# Fitting a nanobody to a cyclase

The starting design is a 119-residue nanobody (VHH) with no reliably predicted way of sitting on its target, a cyclase. All structures and binding effects here come from computation rather than experiment.

Target sequence: MITLHIENTIADYDAWKAAFDRYDRARRDHHVLAYRISRPVDDPATVHIDLDFDTREDATAFVQVLEKIWQTPLSAGVSSTHAVPELRTLEEATAQPPLMSTPSPEAVQAMKANHAQVD

Starting nanobody: QVQLVESGGGLVQAGGSLRLSCTASGRGVSTYDMAWFRQAPGKEREFLATVNWNGDSIYYMDSVKGRFTISRDKGKNTVYLQMDSLKPEDTAVYYCTAFSTDEDLKSYWGQGTQVTVSS

A model of the two together, with the target as the first chain:
């Protein structure tokens, strides 16, 4: 799994989120599997978005789509600067107590590591 | 190409109402989402409300929620902004925009209509 990391400078989160949500169809049509939105606790003017893709090709192609989205009136009205998007591999795990000798099926699925299989 | 014409602006007393309309013409406009923005002198454009192409998804910014109503005449390419309980801080040029949120990502702006709310 490949993650595209995006950072935007925004003035108003609710305005930005409303605009972001209007592009759900574009994300679906361009093979975004899931996304996460986070904000630095001490920097409310910055929003971080991670978009997940099956392939590097889909993630790379989406950078072009994203640049077009940023030029639309809706997006330009709610954000001012964009960091250069970055492709990342993601390893995800649950910090867990050792109450079991064998991981549960849910824990095995949560231990996905895509960084070793990208190459 | 798409053209947008706003109308219905004017001078109104605080607490009053106005109804803005925006008619889109051009190829493919029935598939575009529409939104209202405003810009007061010396300020950045402010997103207000949006409605998707078939009218089933609507969002309002908190600053206008409960006072403004966006609506769309299905198939007639006209969007409305009913503005009630107007305040002097609502004084601005109001802009309509039409845009796609799919693969072509095109967007268009109207020329704007002035709304002035006197105290």

Residues are numbered sequentially along each chain, not by an antibody scheme. Each round makes one mutation in the working design, the best binder so far, and is judged against it.

## CDR3 and CDR2

Problem 1. Glu103 lies in the binder's CDR3 loop, and without a settled pose its contacts are unknown. If we introduce E103S, should we expect the binder to improve?

Solution. Yes, improvement is expected, and E103S enters the working design. Ser103 hydrogen-bonds to target Asp29. A glutamate here would plausibly repel that aspartate, so removing the charge may matter as much as adding the bond.

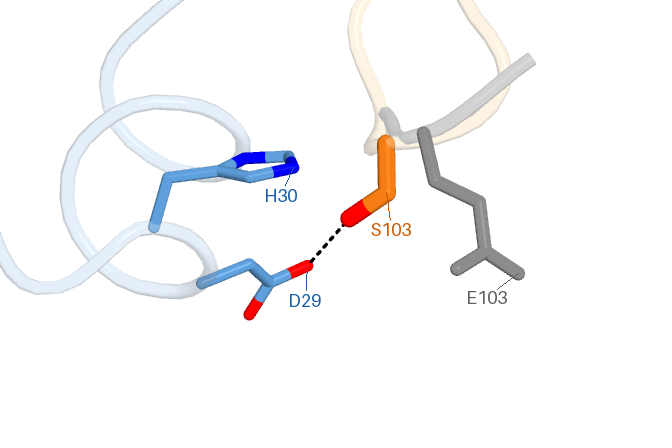
E103S, with the old side chain in gray, the new one in orange, and target Asp29 and His30 in blue. These views use one predicted model apiece and draw its polar contacts as dashes; a bond that most other predictions lack is treated as absent in the text.

Problem 2. Binder Ser107, also in CDR3, rests against target Pro73. Is there any binding benefit from S107A?

Solution. None. It is a large predicted liability, so serine stays. The variant cannot be placed reliably on the target. Alanine lacks only the hydroxyl, which suggests that this group helps hold the local structure beside Pro73.

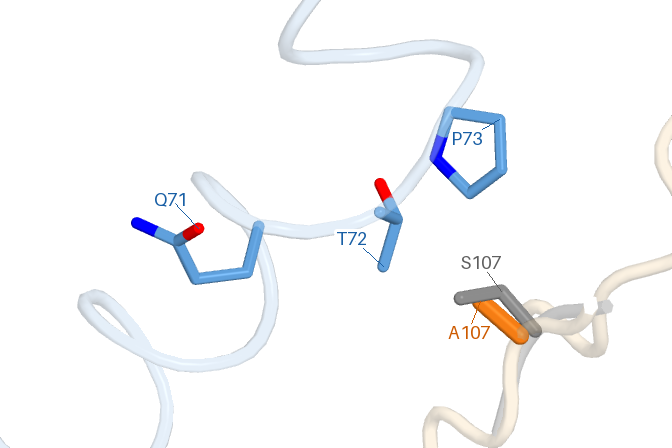
S107A beside target Gln71, Thr72 and Pro73.

Problem 3. Binder Ser57, in CDR2, makes a backbone hydrogen bond to target Arg22. Suppose someone swaps in S57D. Would that be an upgrade for binding?

Solution. Yes, a large predicted upgrade, and S57D is carried forward. Asp57 keeps the backbone bond and adds a salt bridge to Arg22. Elsewhere, binder Asp33 now packs against that arginine, while binder Ser103 loses its bond to target Asp29. Pairing a carboxylate with the positive arginine probably drives the gain.

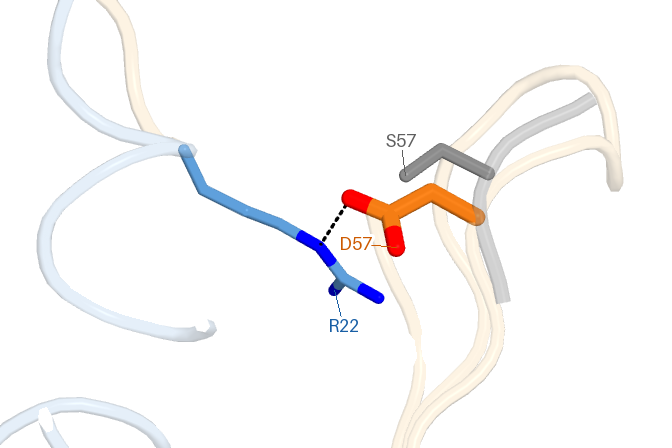
S57D beside target Arg22.

Problem 4. Binder Thr101, in CDR3, hydrogen-bonds to the backbone of target Arg22 and lies against both Arg22 and Tyr23. What verdict would you give T101P for binding the target?

Solution. Unfavourable; predicted binding falls sharply, and threonine remains. No dependable pose emerges. Proline cannot donate a hydrogen bond and restricts the backbone, and either change could unseat the loop.

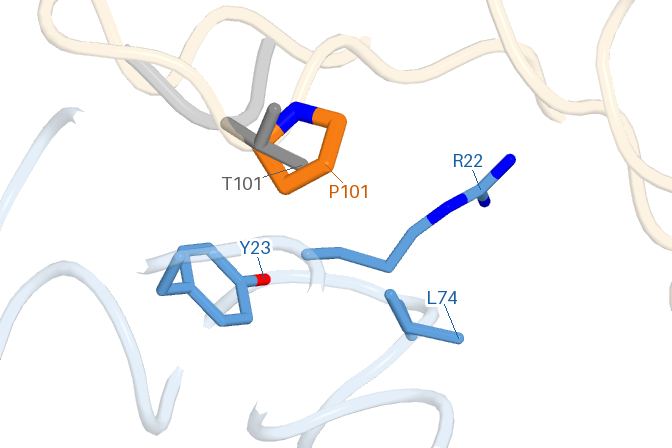
T101P with target Arg22, Tyr23 and Leu74.

## Across the three loops

Problem 5. Binder Thr31, in CDR1, has no consistent contact with the target. If we introduce T31S, should we expect an improvement?

Solution. No, expect no meaningful change, and the working design keeps Thr31. Serine finds no steady partner either, so the missing methyl group probably has little to do at the interface.

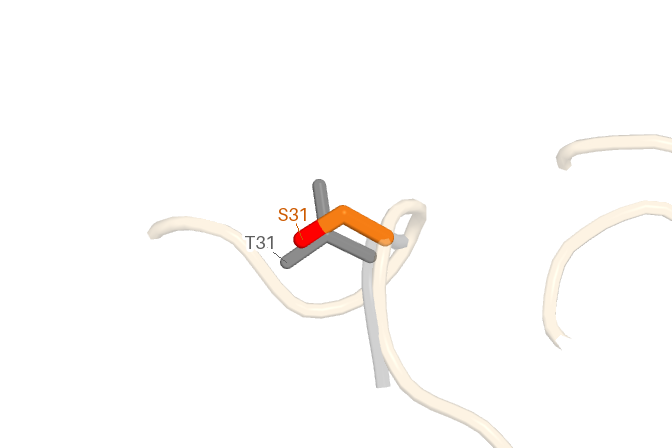
T31S, with no target residue near enough to draw.

Problem 6. Binder Val51, in CDR2, only grazes target Arg22. Does V51L bring any binding benefit?

Solution. None. It is predicted to be a serious liability and is dropped. Leucine grazes Arg22 just as lightly, so the contacts do not explain the loss. Perhaps the larger side chain disturbs the nanobody's own packing beneath CDR2.

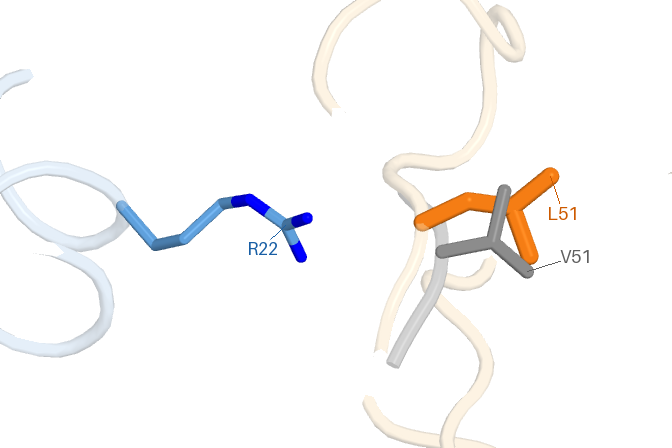
V51L near target Arg22.

Problem 7. Binder Asp102, in CDR3, has no steady partner on the target. Suppose someone swaps in D102T. Would that be an upgrade?

Solution. No, the prediction is more of a wash, and aspartate stays. Thr102 does lean on target Arg25, but that contact apparently adds too little to matter.

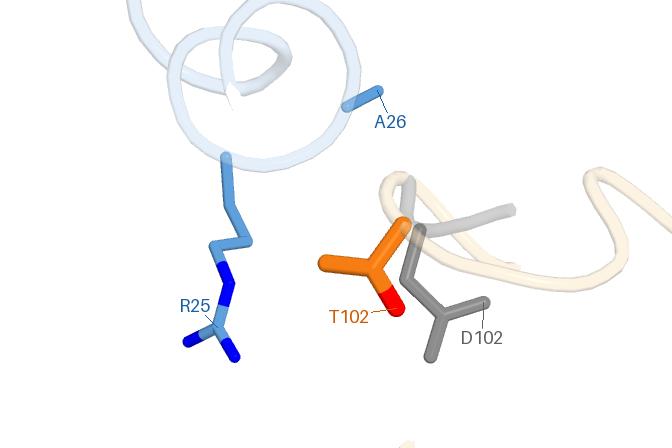
D102T with target Arg25 and Ala26.

Problem 8. Binder Thr97, at the base of CDR3, sits against target Pro73. What verdict would you give T97K?

Solution. Unfavourable; computed binding drops steeply, and the mutation is discarded. The nanobody no longer has a well-defined placement. A long, charged lysine is probably hard to accommodate against the nonpolar proline ring.

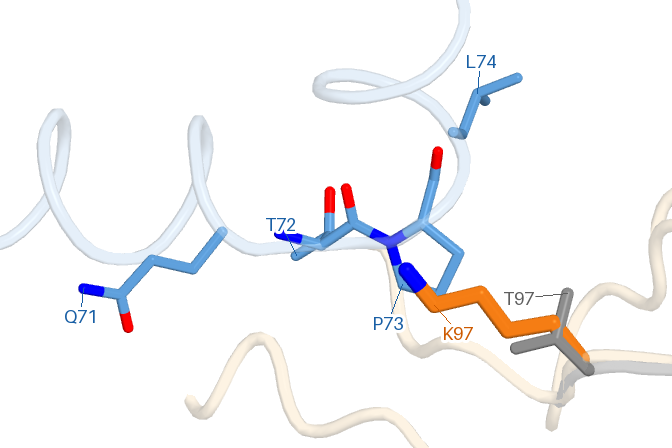
T97K laid onto the earlier design's pose, with target Gln71, Thr72, Pro73 and Leu74.

Problem 9. Binder Asp33, in CDR1, presses against target Arg22 and forms a salt bridge with it. If we introduce D33Q, should we expect the binder to improve?

Solution. No, expect a steep decline, so Asp33 is retained. The glutamine variant yields no trustworthy pose. Being neutral, it cannot replace the salt bridge, and its extra length may also fit poorly around the arginine.

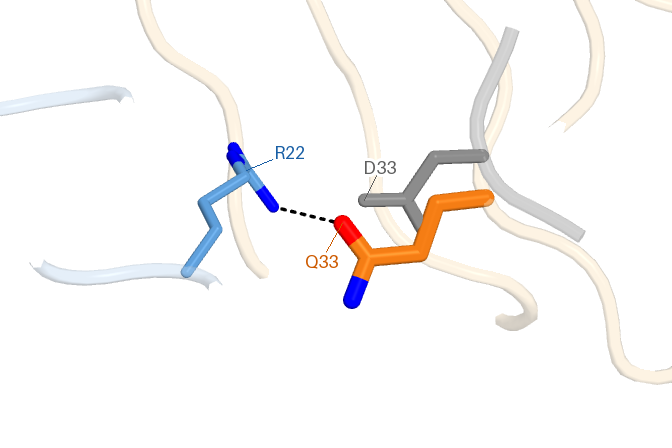
D33Q beside target Arg22.

## Along CDR3

Problem 10. Binder Lys106 makes no lasting contact with the target. Is there any binding benefit from K106E?

Solution. Yes, a predicted benefit, and K106E joins the working design. Glu106 makes no lasting contact either, so direct interactions do not explain the gain. Reversing the charge might improve longer-range electrostatics or favour a useful loop shape.

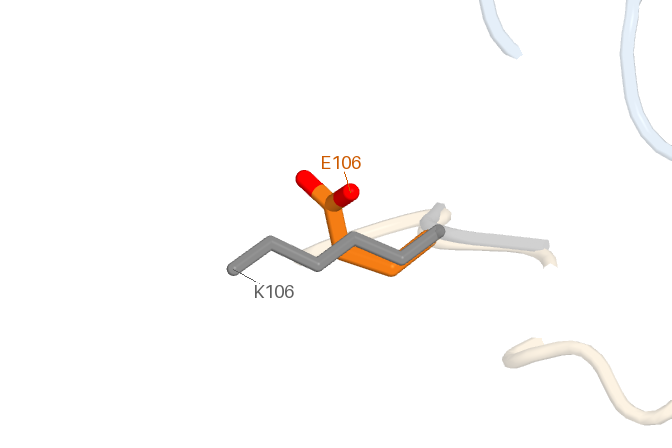
K106E, with no target residue close enough to show.

Problem 11. Binder Thr97 still rests on target Pro73. Suppose someone swaps in T97F. Would that be an upgrade for binding?

Solution. No, a major predicted downgrade, and threonine stays. Phe97 keeps the Pro73 contact, but the packing around it shifts. Binder Phe37 trades target Gly77 for Leu74, and binder Phe47 loses target Gly77 and Val78. Binder Phe99 and Leu105 pick up target Arg22 and Val65, respectively. The bulky ring seems to push the framework out of position, at a cost the new contacts do not repay.

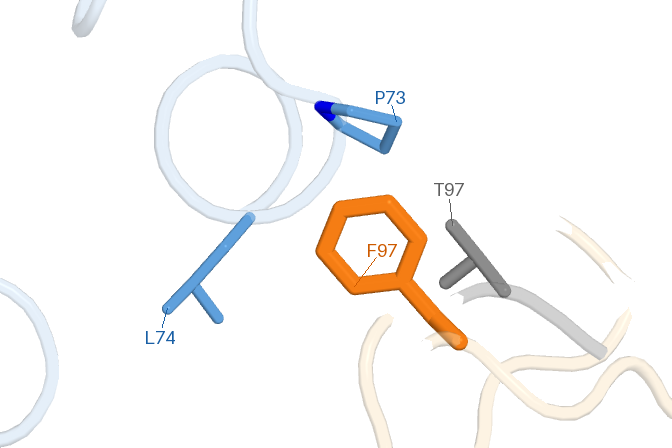
T97F with target Pro73 and Leu74.

Problem 12. In the current working design, binder Asp102 brushes target Arg25 and Ala26. What verdict would you give D102T in this setting?

Solution. Neutral; predicted binding is flat, and the mutation is not adopted. Threonine again settles against Arg25. The repeat suggests that neither this contact nor the aspartate's charge is decisive.

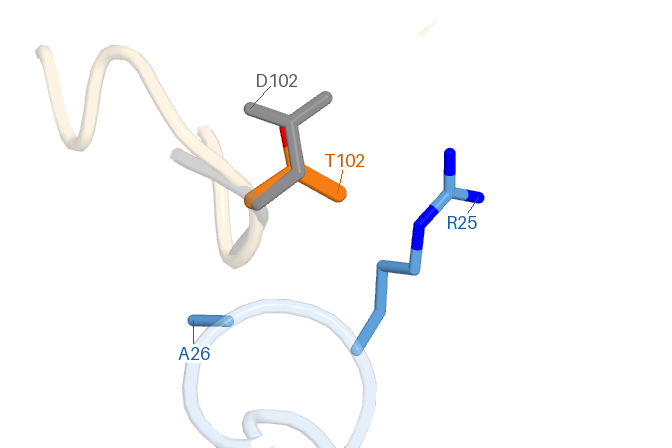
D102T beside target Arg25 and Ala26.

Problem 13. Binder Asp102 thus remains in light contact with target Arg25 and Ala26. If we introduce D102P, should we expect an improvement?

Solution. No, expect a large decline, and the working design is unchanged. The proline variant has no convincing pose. Since threonine is tolerated here, the likely trouble is proline's constraint on the backbone, right beside binder Thr101.

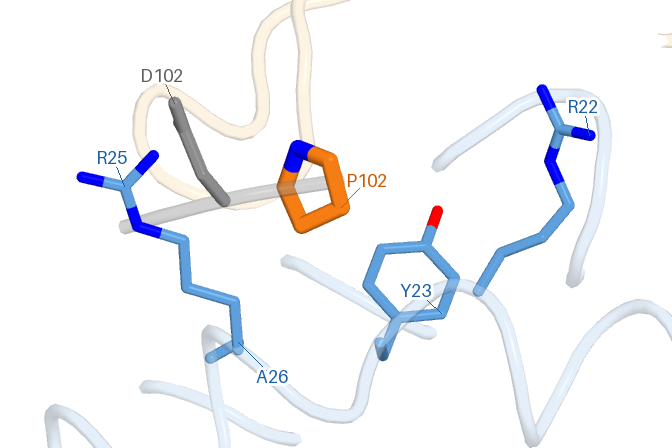
D102P with target Arg22, Tyr23, Arg25 and Ala26.

## Centre and edges of the binding face

Problem 14. Binder Thr31 still lacks a regular target contact. With K106E now present, is there any binding benefit from T31S?

Solution. No benefit and no harm are predicted, so Thr31 stays. Serine again makes no regular contact, consistent with a position that contributes little to recognition.

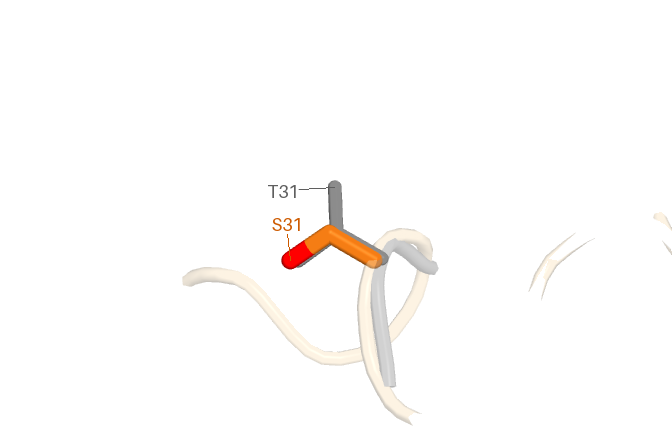
T31S, with no target residue within drawing range.

Problem 15. Binder Thr97 lies against target Pro73, and valine has nearly the same shape. Suppose someone swaps in T97V. Would that be an upgrade?

Solution. No, a large downgrade in modelled binding, and it is set aside. Val97 still meets Pro73, but binder Phe37, Thr50 and Phe99 lose their packing against target Gly77, Leu74 and Pro73, respectively. Bulk alone therefore cannot explain this position. The lysine, phenylalanine and valine results together suggest that both threonine's compact size and its hydroxyl matter.

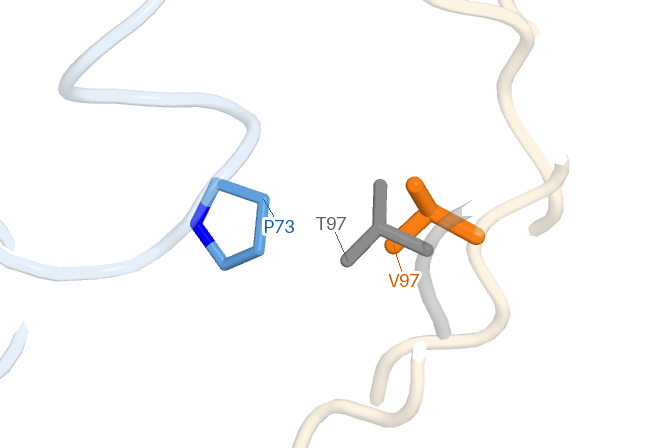
T97V beside target Pro73.

Problem 16. Binder Val51 makes only glancing contact with target Arg22. What verdict would you give V51D for binding the target?

Solution. Unfavourable; predicted binding goes far down, and valine is kept. Asp51 gains a backbone hydrogen bond to Arg22, but binder Asp33 and Asn52 stop packing against that arginine. Since leucine also fares badly, valine's particular nonpolar shape probably supports the structure around Arg22.

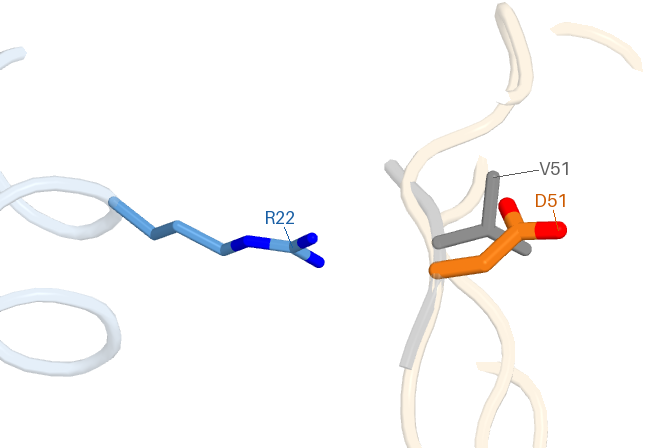
V51D near target Arg22.

Problem 17. Binder Ser103 now only skims target Asp29 and His30. If we introduce S103L, should we expect the binder to improve?

Solution. No, expect no meaningful change, and serine stays. Leu103 makes just a faint contact with Asp29. Because leucine does about as well without a hydroxyl, the gain in the first round probably owes more to removing glutamate than to adding serine.

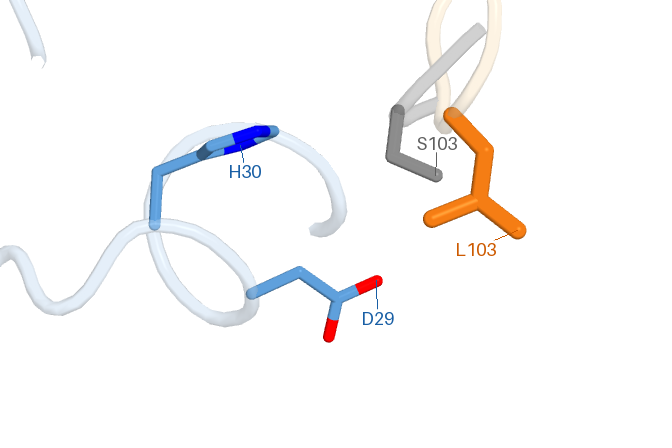
S103L with target Asp29 and His30.

## The whole interface

The best design overall carries S57D/E103S/K106E. It is predicted to bind far better than the start, and its interface is modelled with confidence.

Final nanobody: QVQLVESGGGLVQAGGSLRLSCTASGRGVSTYDMAWFRQAPGKEREFLATVNWNGDDIYYMDSVKGRFTISRDKGKNTVYLQMDSLKPEDTAVYYCTAFSTDSDLESYWGQGTQVTVSS

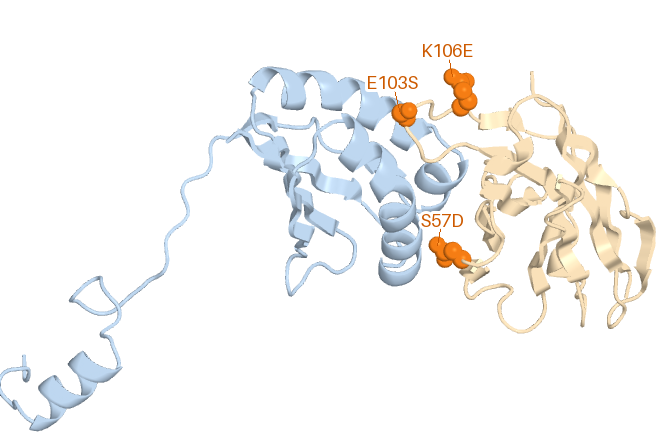
The final complex, with the target in pale blue, the binder in pale orange and the S57D/E103S/K106E side chains as orange spheres.

The predictions favour a binder that surrounds target Arg22 with short acidic and polar side chains. Binder Asp33 and Asp57 form salt bridges to it, Thr50 hydrogen-bonds to it, Asn52 lies against it, and Thr101 bonds to its backbone. Placement matters, since an aspartate that helps at binder position 57 hurts at 51, where valine is preferred.

They also favour a close, largely aromatic fit over target Pro73, Leu74, Gly77 and Val78. Binder Phe37, Phe47 and Trp109 supply it from the framework, joined by Phe99 and the small hydroxyl-bearing Thr97 and Ser107 of CDR3. Further contacts, untested by mutation, come from binder Tyr59 and Met61 around target Ala15, and from binder Leu105 against target Tyr23, Lys68 and Ile69.

At the edges, the predictions prefer an uncharged residue at binder position 103 and glutamate over lysine at 106, while tolerating serine at 31 and threonine at 102. They argue against proline at 101 or 102, a neutral glutamine at 33, and giving up the small hydroxyl side chains at 97 and 107, even for replacements of similar size.